The target is the Rap1a immunity protein domain-containing protein from Parashewanella spongiae.

Target sequence: MWKKALVATLAVASSTTSADFFDGNELVHRLNGGDANTSFSKGLAAGFIVGVYDTVGSKYCPPSNIYTGQLYLVVRKYLDANPEQLQSPASKLVEEAVAEAFPCDKPYK

Starting minibinder sequence: QKEDFSFYQEKEIKKLNKEIRKLVKEFFKKKKIKDKEEKKIIMKAFFIPARFLIRNDMLSREEFLKFMRKELKKYVKKQ

Every structure and binding outcome here comes from computational prediction, not measurement.

## Variant 1: E3F and F52I

Problem: Would E3F and F52I be a step backward for this binder?

Solution: No, the prediction is more like standing still. Neither binder position 3, in helix 1, nor position 52, in helix 2, has a steady hold on the target before or after substitution. Elsewhere, binder K74 gains a salt bridge to target E26, to no clear benefit. The starting design remains the baseline, the best design so far.

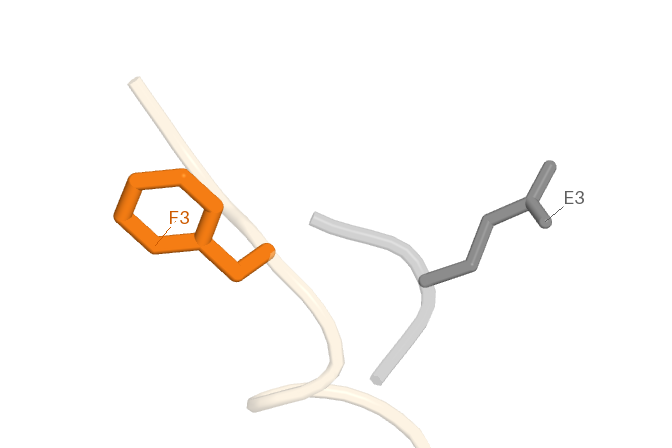
E3F, with the old binder laid onto the new pose, the old side chain gray and the new one orange; target residues, blue in close-ups, are too distant to draw here. Throughout, dashed lines are the polar contacts of just the one model drawn; some don't hold up in repeat predictions, and the text doesn't count them.

## Variant 2: K31Y, I41T and F67T

Problem: How do K31Y, I41T and F67T affect the thermodynamic favourability of binding?

Solution: Predicted favourability drops sharply. In binder helix 2, I41 rests against target F48 and V52, while threonine keeps only F48. In helix 3, F67T keeps target F40 but loses N37. Binder position 31 makes no lasting contact either way. Binder F27 and M68 also let go of target F21 and F40, respectively, so thinner hydrophobic packing is a likely cause.

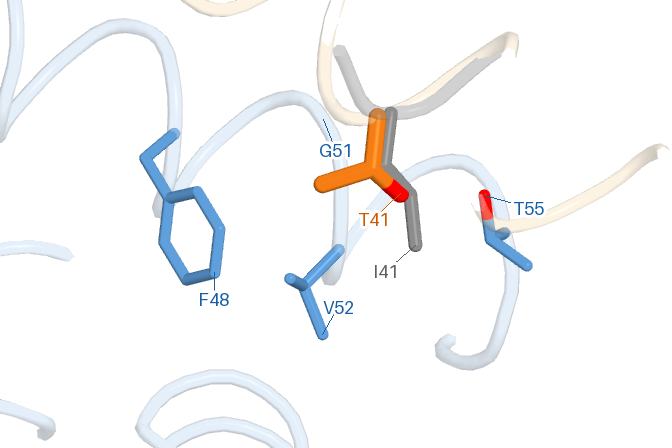
I41T beside target F48, G51, V52 and T55.

## Variant 3: K40Q and I42D

Problem: Could you help me understand how K40Q and I42D affect recognition of the target?

Solution: Recognition is predicted to suffer badly, and no reliable bound arrangement emerges. In the baseline's helix 2, K40 only grazes target T55, while I42 lies against target F21. A charged aspartate would be costly to bury against that ring, though the two substitutions cannot be judged separately.

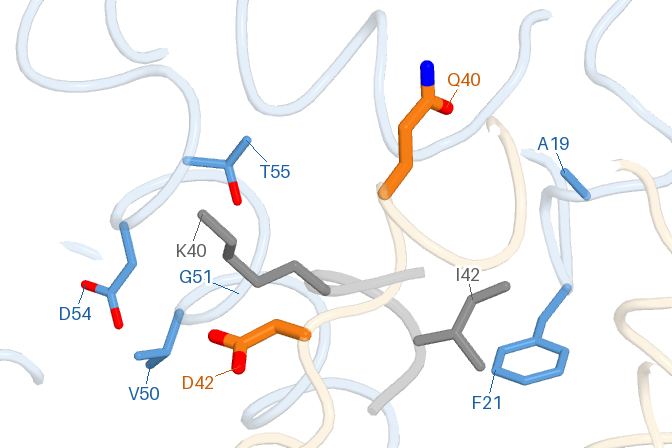
I42D and K40Q laid onto the baseline pose, near target A19, F21, D54 and T55.

## Variant 4: I41F and I42F

Problem: Would I41F and I42F set the binder back?

Solution: Yes, modelled binding worsens greatly, and the binder's placement becomes uncertain. The original isoleucines cover target F48, V52 and F21. Phenylalanine is also hydrophobic, so the trouble may be shape: at least one of these sites seems unable to fit a broad, rigid ring.

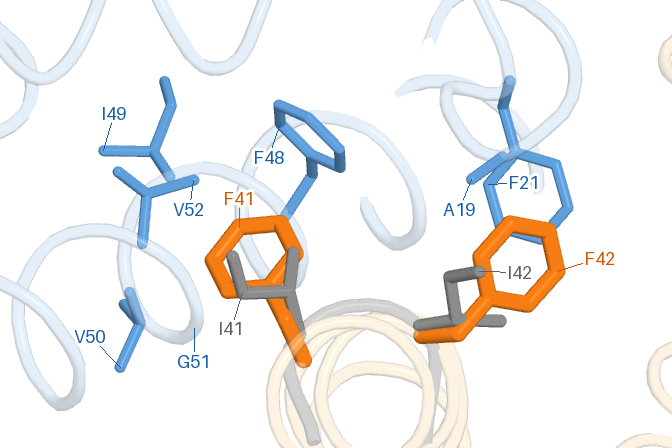
I41F and I42F laid onto the baseline pose, near target F21, F48 and V52.

## Variant 5: K40S, I41K and I42T

Problem: What happens to the favourability of binding with K40S, I41K and I42T?

Solution: It falls steeply in the prediction, leaving no trustworthy pose. K40S shortens a side chain that only brushes target T55. The other two substitutions bring a charge and a hydroxyl to where isoleucines meet target F48, V52 and F21, probably a poor match for that oily surface.

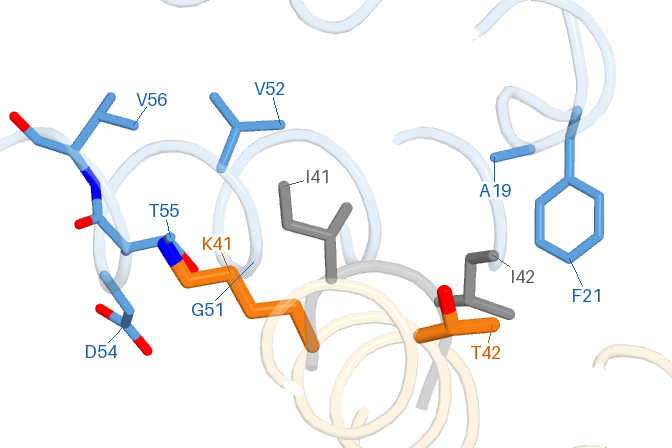
I41K and I42T laid onto the baseline pose, near target F21, V52 and T55.

## Variant 6: A45I and F46I

Problem: What do A45I and F46I mean for how well the binder recognises its target?

Solution: Predicted recognition is far poorer. In binder helix 2, I45 keeps alanine's contact with target F48 and adds F21, but I46 gives up phenylalanine's contacts with target F21, F40 and L44. Binder I41 also loses target F48 and V52, and binder E37 loses target T55. Extra bulk at 45 may prop the helix away, while the shorter side chain at 46 may lack reach.

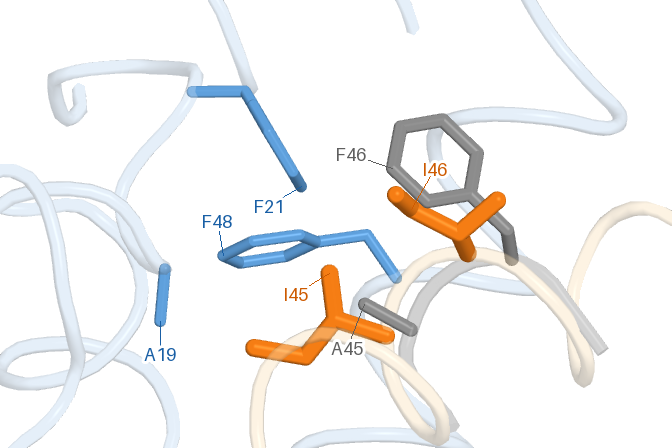
A45I and F46I near target A19, F21 and F48, with the old binder laid onto the new pose.

## Variant 7: Q1N and F27Y

Problem: Would Q1N and F27Y be a step backward?

Solution: No, they are a predicted step forward. The binder's first residue has no steady target contact in either form. In helix 1, Y27 leans on target F21 just as phenylalanine does, keeping the aromatic ring and adding a hydroxyl. These contacts do not explain the gain. Both substitutions enter the baseline.

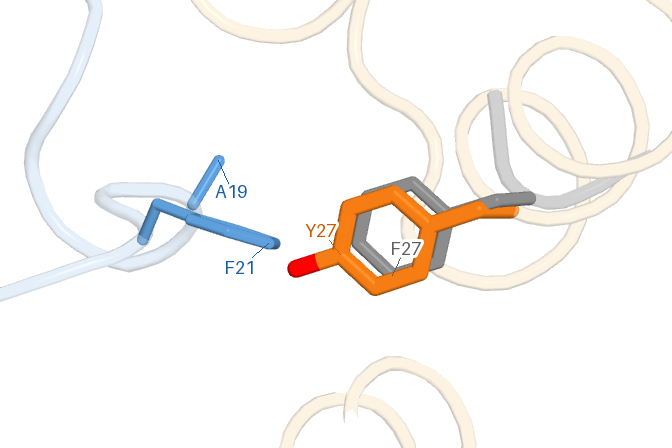
F27Y beside target A19 and F21.

## Variant 8: E38I, I41F and F46R

Problem: How is the thermodynamic favourability of binding affected by E38I, I41F and F46R?

Solution: It is computed to fall a long way, with no dependable pose. In the baseline, binder E38 touches target A19, binder I41 nestles among target F48, G51, V52 and T55, and binder F46 spans target F21, F40 and L44. Arginine's charge in that last hydrophobic cluster and a bulky ring at 41 are both plausible liabilities. The part played by E38I is unclear.

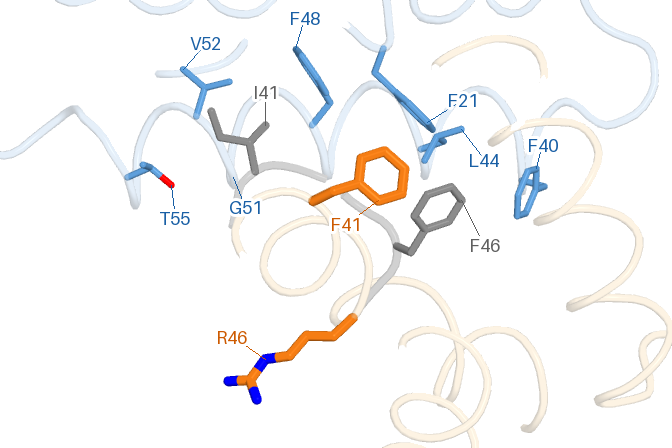
I41F and F46R laid onto the baseline pose, near target F21, F40, L44, F48 and V52.

## Variant 9: D35K, I41K and A45K

Problem: Can you walk me through the effect of D35K, I41K and A45K on recognition?

Solution: Modelled recognition suffers severely, and the binder cannot be placed with confidence. Binder D35 sits in a loop without a steady target partner, but I41 and A45 both meet target F48. Long, charged lysines at those two sites would probably crowd the interface and have to shed water to fit.

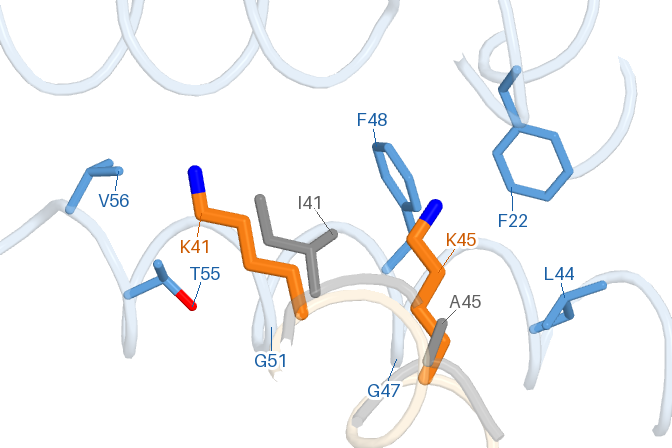
I41K and A45K laid onto the baseline pose, near target L44, F48, G51 and T55.

## Variant 10: Y27F and E38D

Problem: Would the binder lose ground with Y27F and E38D?

Solution: Yes, predicted binding worsens. Binder F27 still meets target F21, while the shorter D38 trades contact with target A19 for hydrogen bonds to target S15 and S18. Binder Y75 gains a hydrogen bond to the target F21 backbone, but binder K40 and L72 lose target T55 and F21, respectively. The result fits a preference for tyrosine at 27, although E38D could equally be responsible.

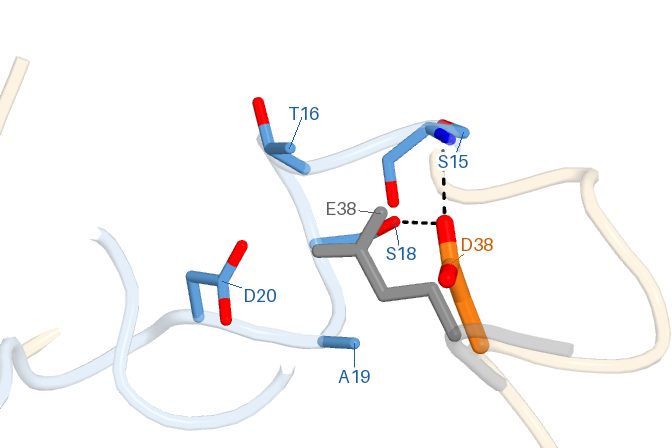
E38D beside target S15, S18 and A19.

## Variant 11: A45H and F67Q

Problem: How does the favourability of binding respond to A45H and F67Q?

Solution: It is expected to drop substantially. Binder H45 meets target F21 and F22 instead of F48. Along the same helix, I41 loses target F48, and E37 and K40 lose target T55, although P49 gains target L44 and G47. Binder Q67 keeps target N37 and F40, but with a more polar side chain. As with A45I, enlarging alanine seems to unseat part of helix 2.

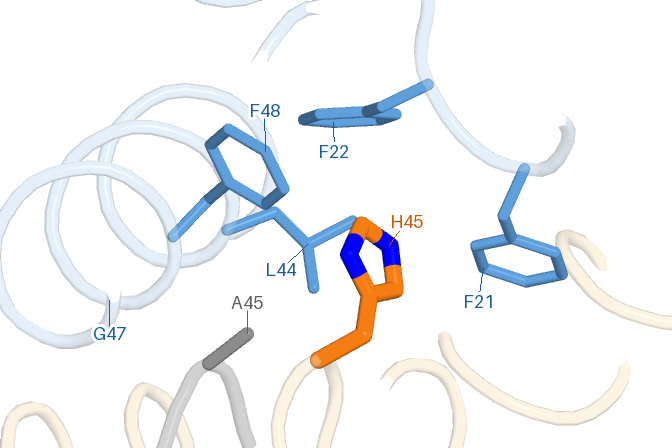
A45H beside target F21, F22 and F48.

## Variant 12: I41L, A45F and F67P

Problem: How should I understand the effect of I41L, A45F and F67P on recognition?

Solution: Recognition is predicted to be much worse, and the pose shifts. Binder F45 reaches target F21, F22, L44 and F48, yet L41 has no steady contact, and the binder's E37, K40 and K44 lose packing too. The large ring may gain its contacts at its neighbours' expense. Binder P67 still touches target N37 and F40, but proline could distort helix 3.

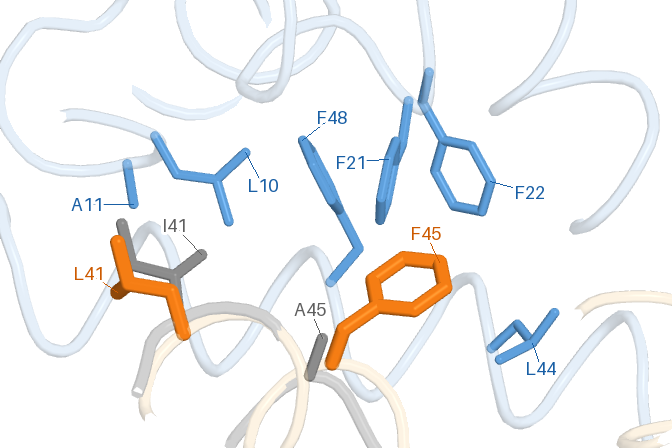
I41L and A45F near target F21, F22, L44 and F48, with the old binder laid onto the new pose.

## Variant 13: E38K, L59M and Y75Q

Problem: Would E38K, L59M and Y75Q be a step backward for this binder?

Solution: No, they are a large predicted step forward. Binder K38 hydrogen-bonds to the backbone of target A19, a residue that glutamate only rests against. In a binder loop, M59 keeps leucine's contact with target F40. In helix 3, Q75 gives up tyrosine's contact with target F22 and hydrogen bond to target R30, but stays against target F21 and bonds to its backbone.

Elsewhere, binder F67 gains target A36, and binder K74 forms a salt bridge with target D35. Against this, binder E71 comes near the like charge of D35, and binder K40 and L72 lose contacts. Flexible polar side chains may suit the target's exposed backbone, but no single substitution can claim the gain. All three join the baseline.

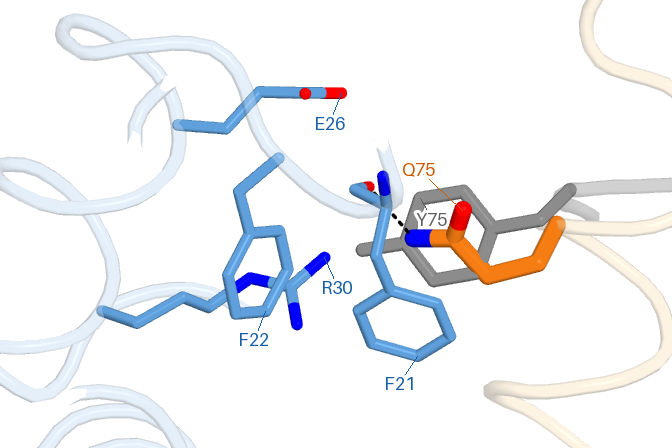
Y75Q beside target F21, F22, E26 and R30.

## Variant 14: M68K and Q75E

Problem: What do M68K and Q75E do to the thermodynamic favourability of binding?

Solution: Computed favourability plunges, and no convincing pose remains. M68K puts a charge where binder helix 3 lies against target F40. Q75E swaps the amide that bonds to the target F21 backbone for a carboxylate, which cannot donate a hydrogen bond. Either change could account for the loss.

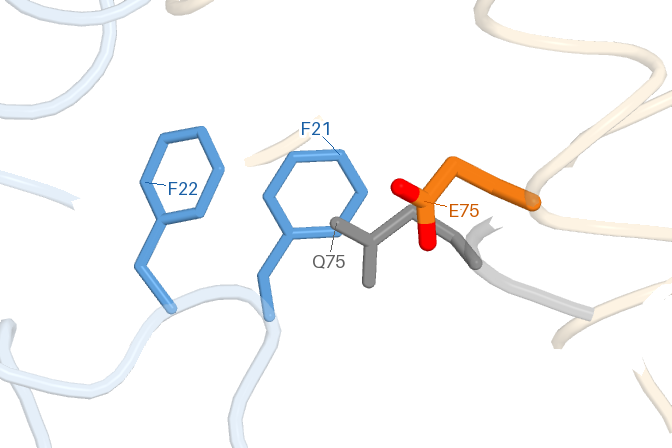
Q75E laid onto the baseline pose, near target F21 and F22.

## Variant 15: K40R, L53S and F67M

Problem: Could you explain how K40R, L53S and F67M affect recognition?

Solution: Predicted recognition looks essentially the same, so the baseline stays. Binder S53 loses target S39, and binder M67 loses target A36 and N37 while keeping a hydrophobic side chain on F40. Meanwhile, binder R40 settles against target T55, and binder E37 gains target V56. These changes may offset one another, or the contacts may simply matter little.

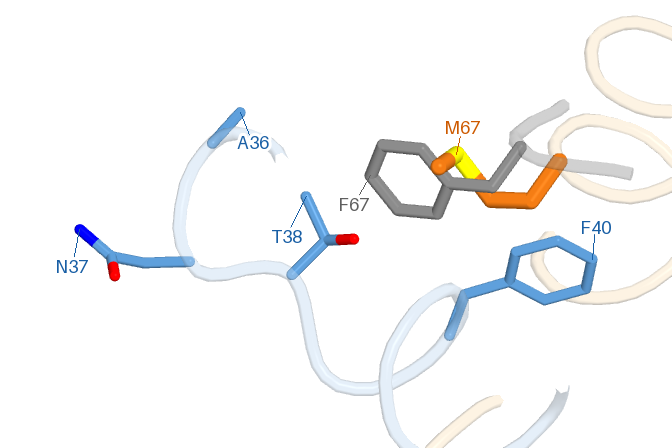
F67M beside target A36, N37, T38 and F40.

## Variant 16: K38A, K74E and K78L

Problem: Would K38A, K74E and K78L be a setback?

Solution: Yes, modelled binding weakens. Binder A38 cannot make lysine's hydrogen bond to target A19. K74E removes a like-charge pairing with target R30, but also the salt bridge to target D35. Near the binder's end, K78L loses a salt bridge to target E26 and a hydrogen bond to the target F21 backbone. These lost polar links probably outweigh new packing by binder I42 and L72.

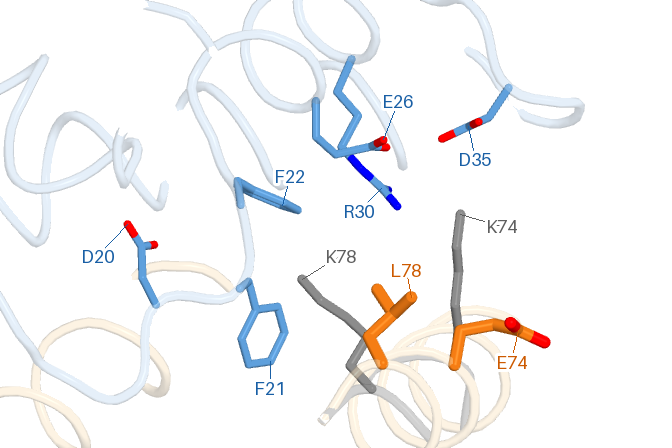
K78L and K74E near target F21, E26, R30 and D35.

## What this target wants from a binder

The best design overall is variant 13, which carries Q1N, F27Y, E38K, L59M and Y75Q. It is predicted to bind far better than the starting design, with a confidently modelled interface.

Final sequence: NKEDFSFYQEKEIKKLNKEIRKLVKEYFKKKKIKDKEKKKIIMKAFFIPARFLIRNDMMSREEFLKFMRKELKKQVKKQ

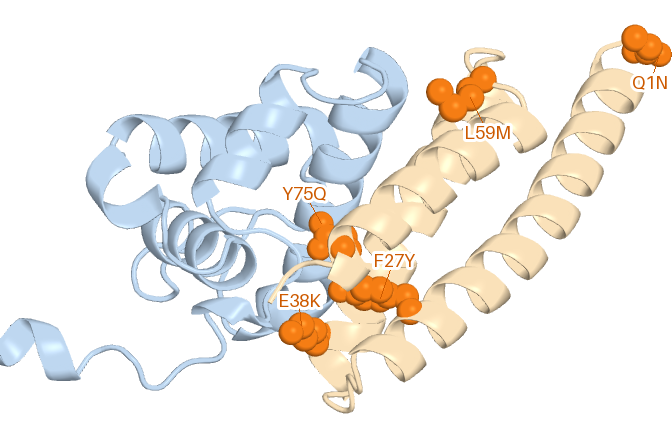
The whole final complex, with the target pale blue, the binder pale orange and side chains that differ from the start as orange spheres.

The predictions favour a closely fitted hydrophobic centre on binder helix 2: isoleucines at 41 and 42, a small alanine at 45 and phenylalanine at 46, together covering target F21, F40, L44, F48 and V52. Nonpolar binder residues at 59, 64, 67 and 68 surround target F40, with methionine apparently tolerated at 67, and binder Y27 rests on target F21.

Around that centre, they favour long polar side chains. Binder K38, Q75 and K78 hydrogen-bond to the target backbone at A19 and F21, while binder K44, K74 and K78 pair with target D54, D35 and E26, respectively.

Because every variant combines substitutions, lessons about single positions are inferences. Still, the predictions argue against enlarging binder A45, putting rings or polar groups at 41 and 42, replacing F46, introducing charge at 68 and 75 together, or stripping away the lysines at 38, 74 and 78.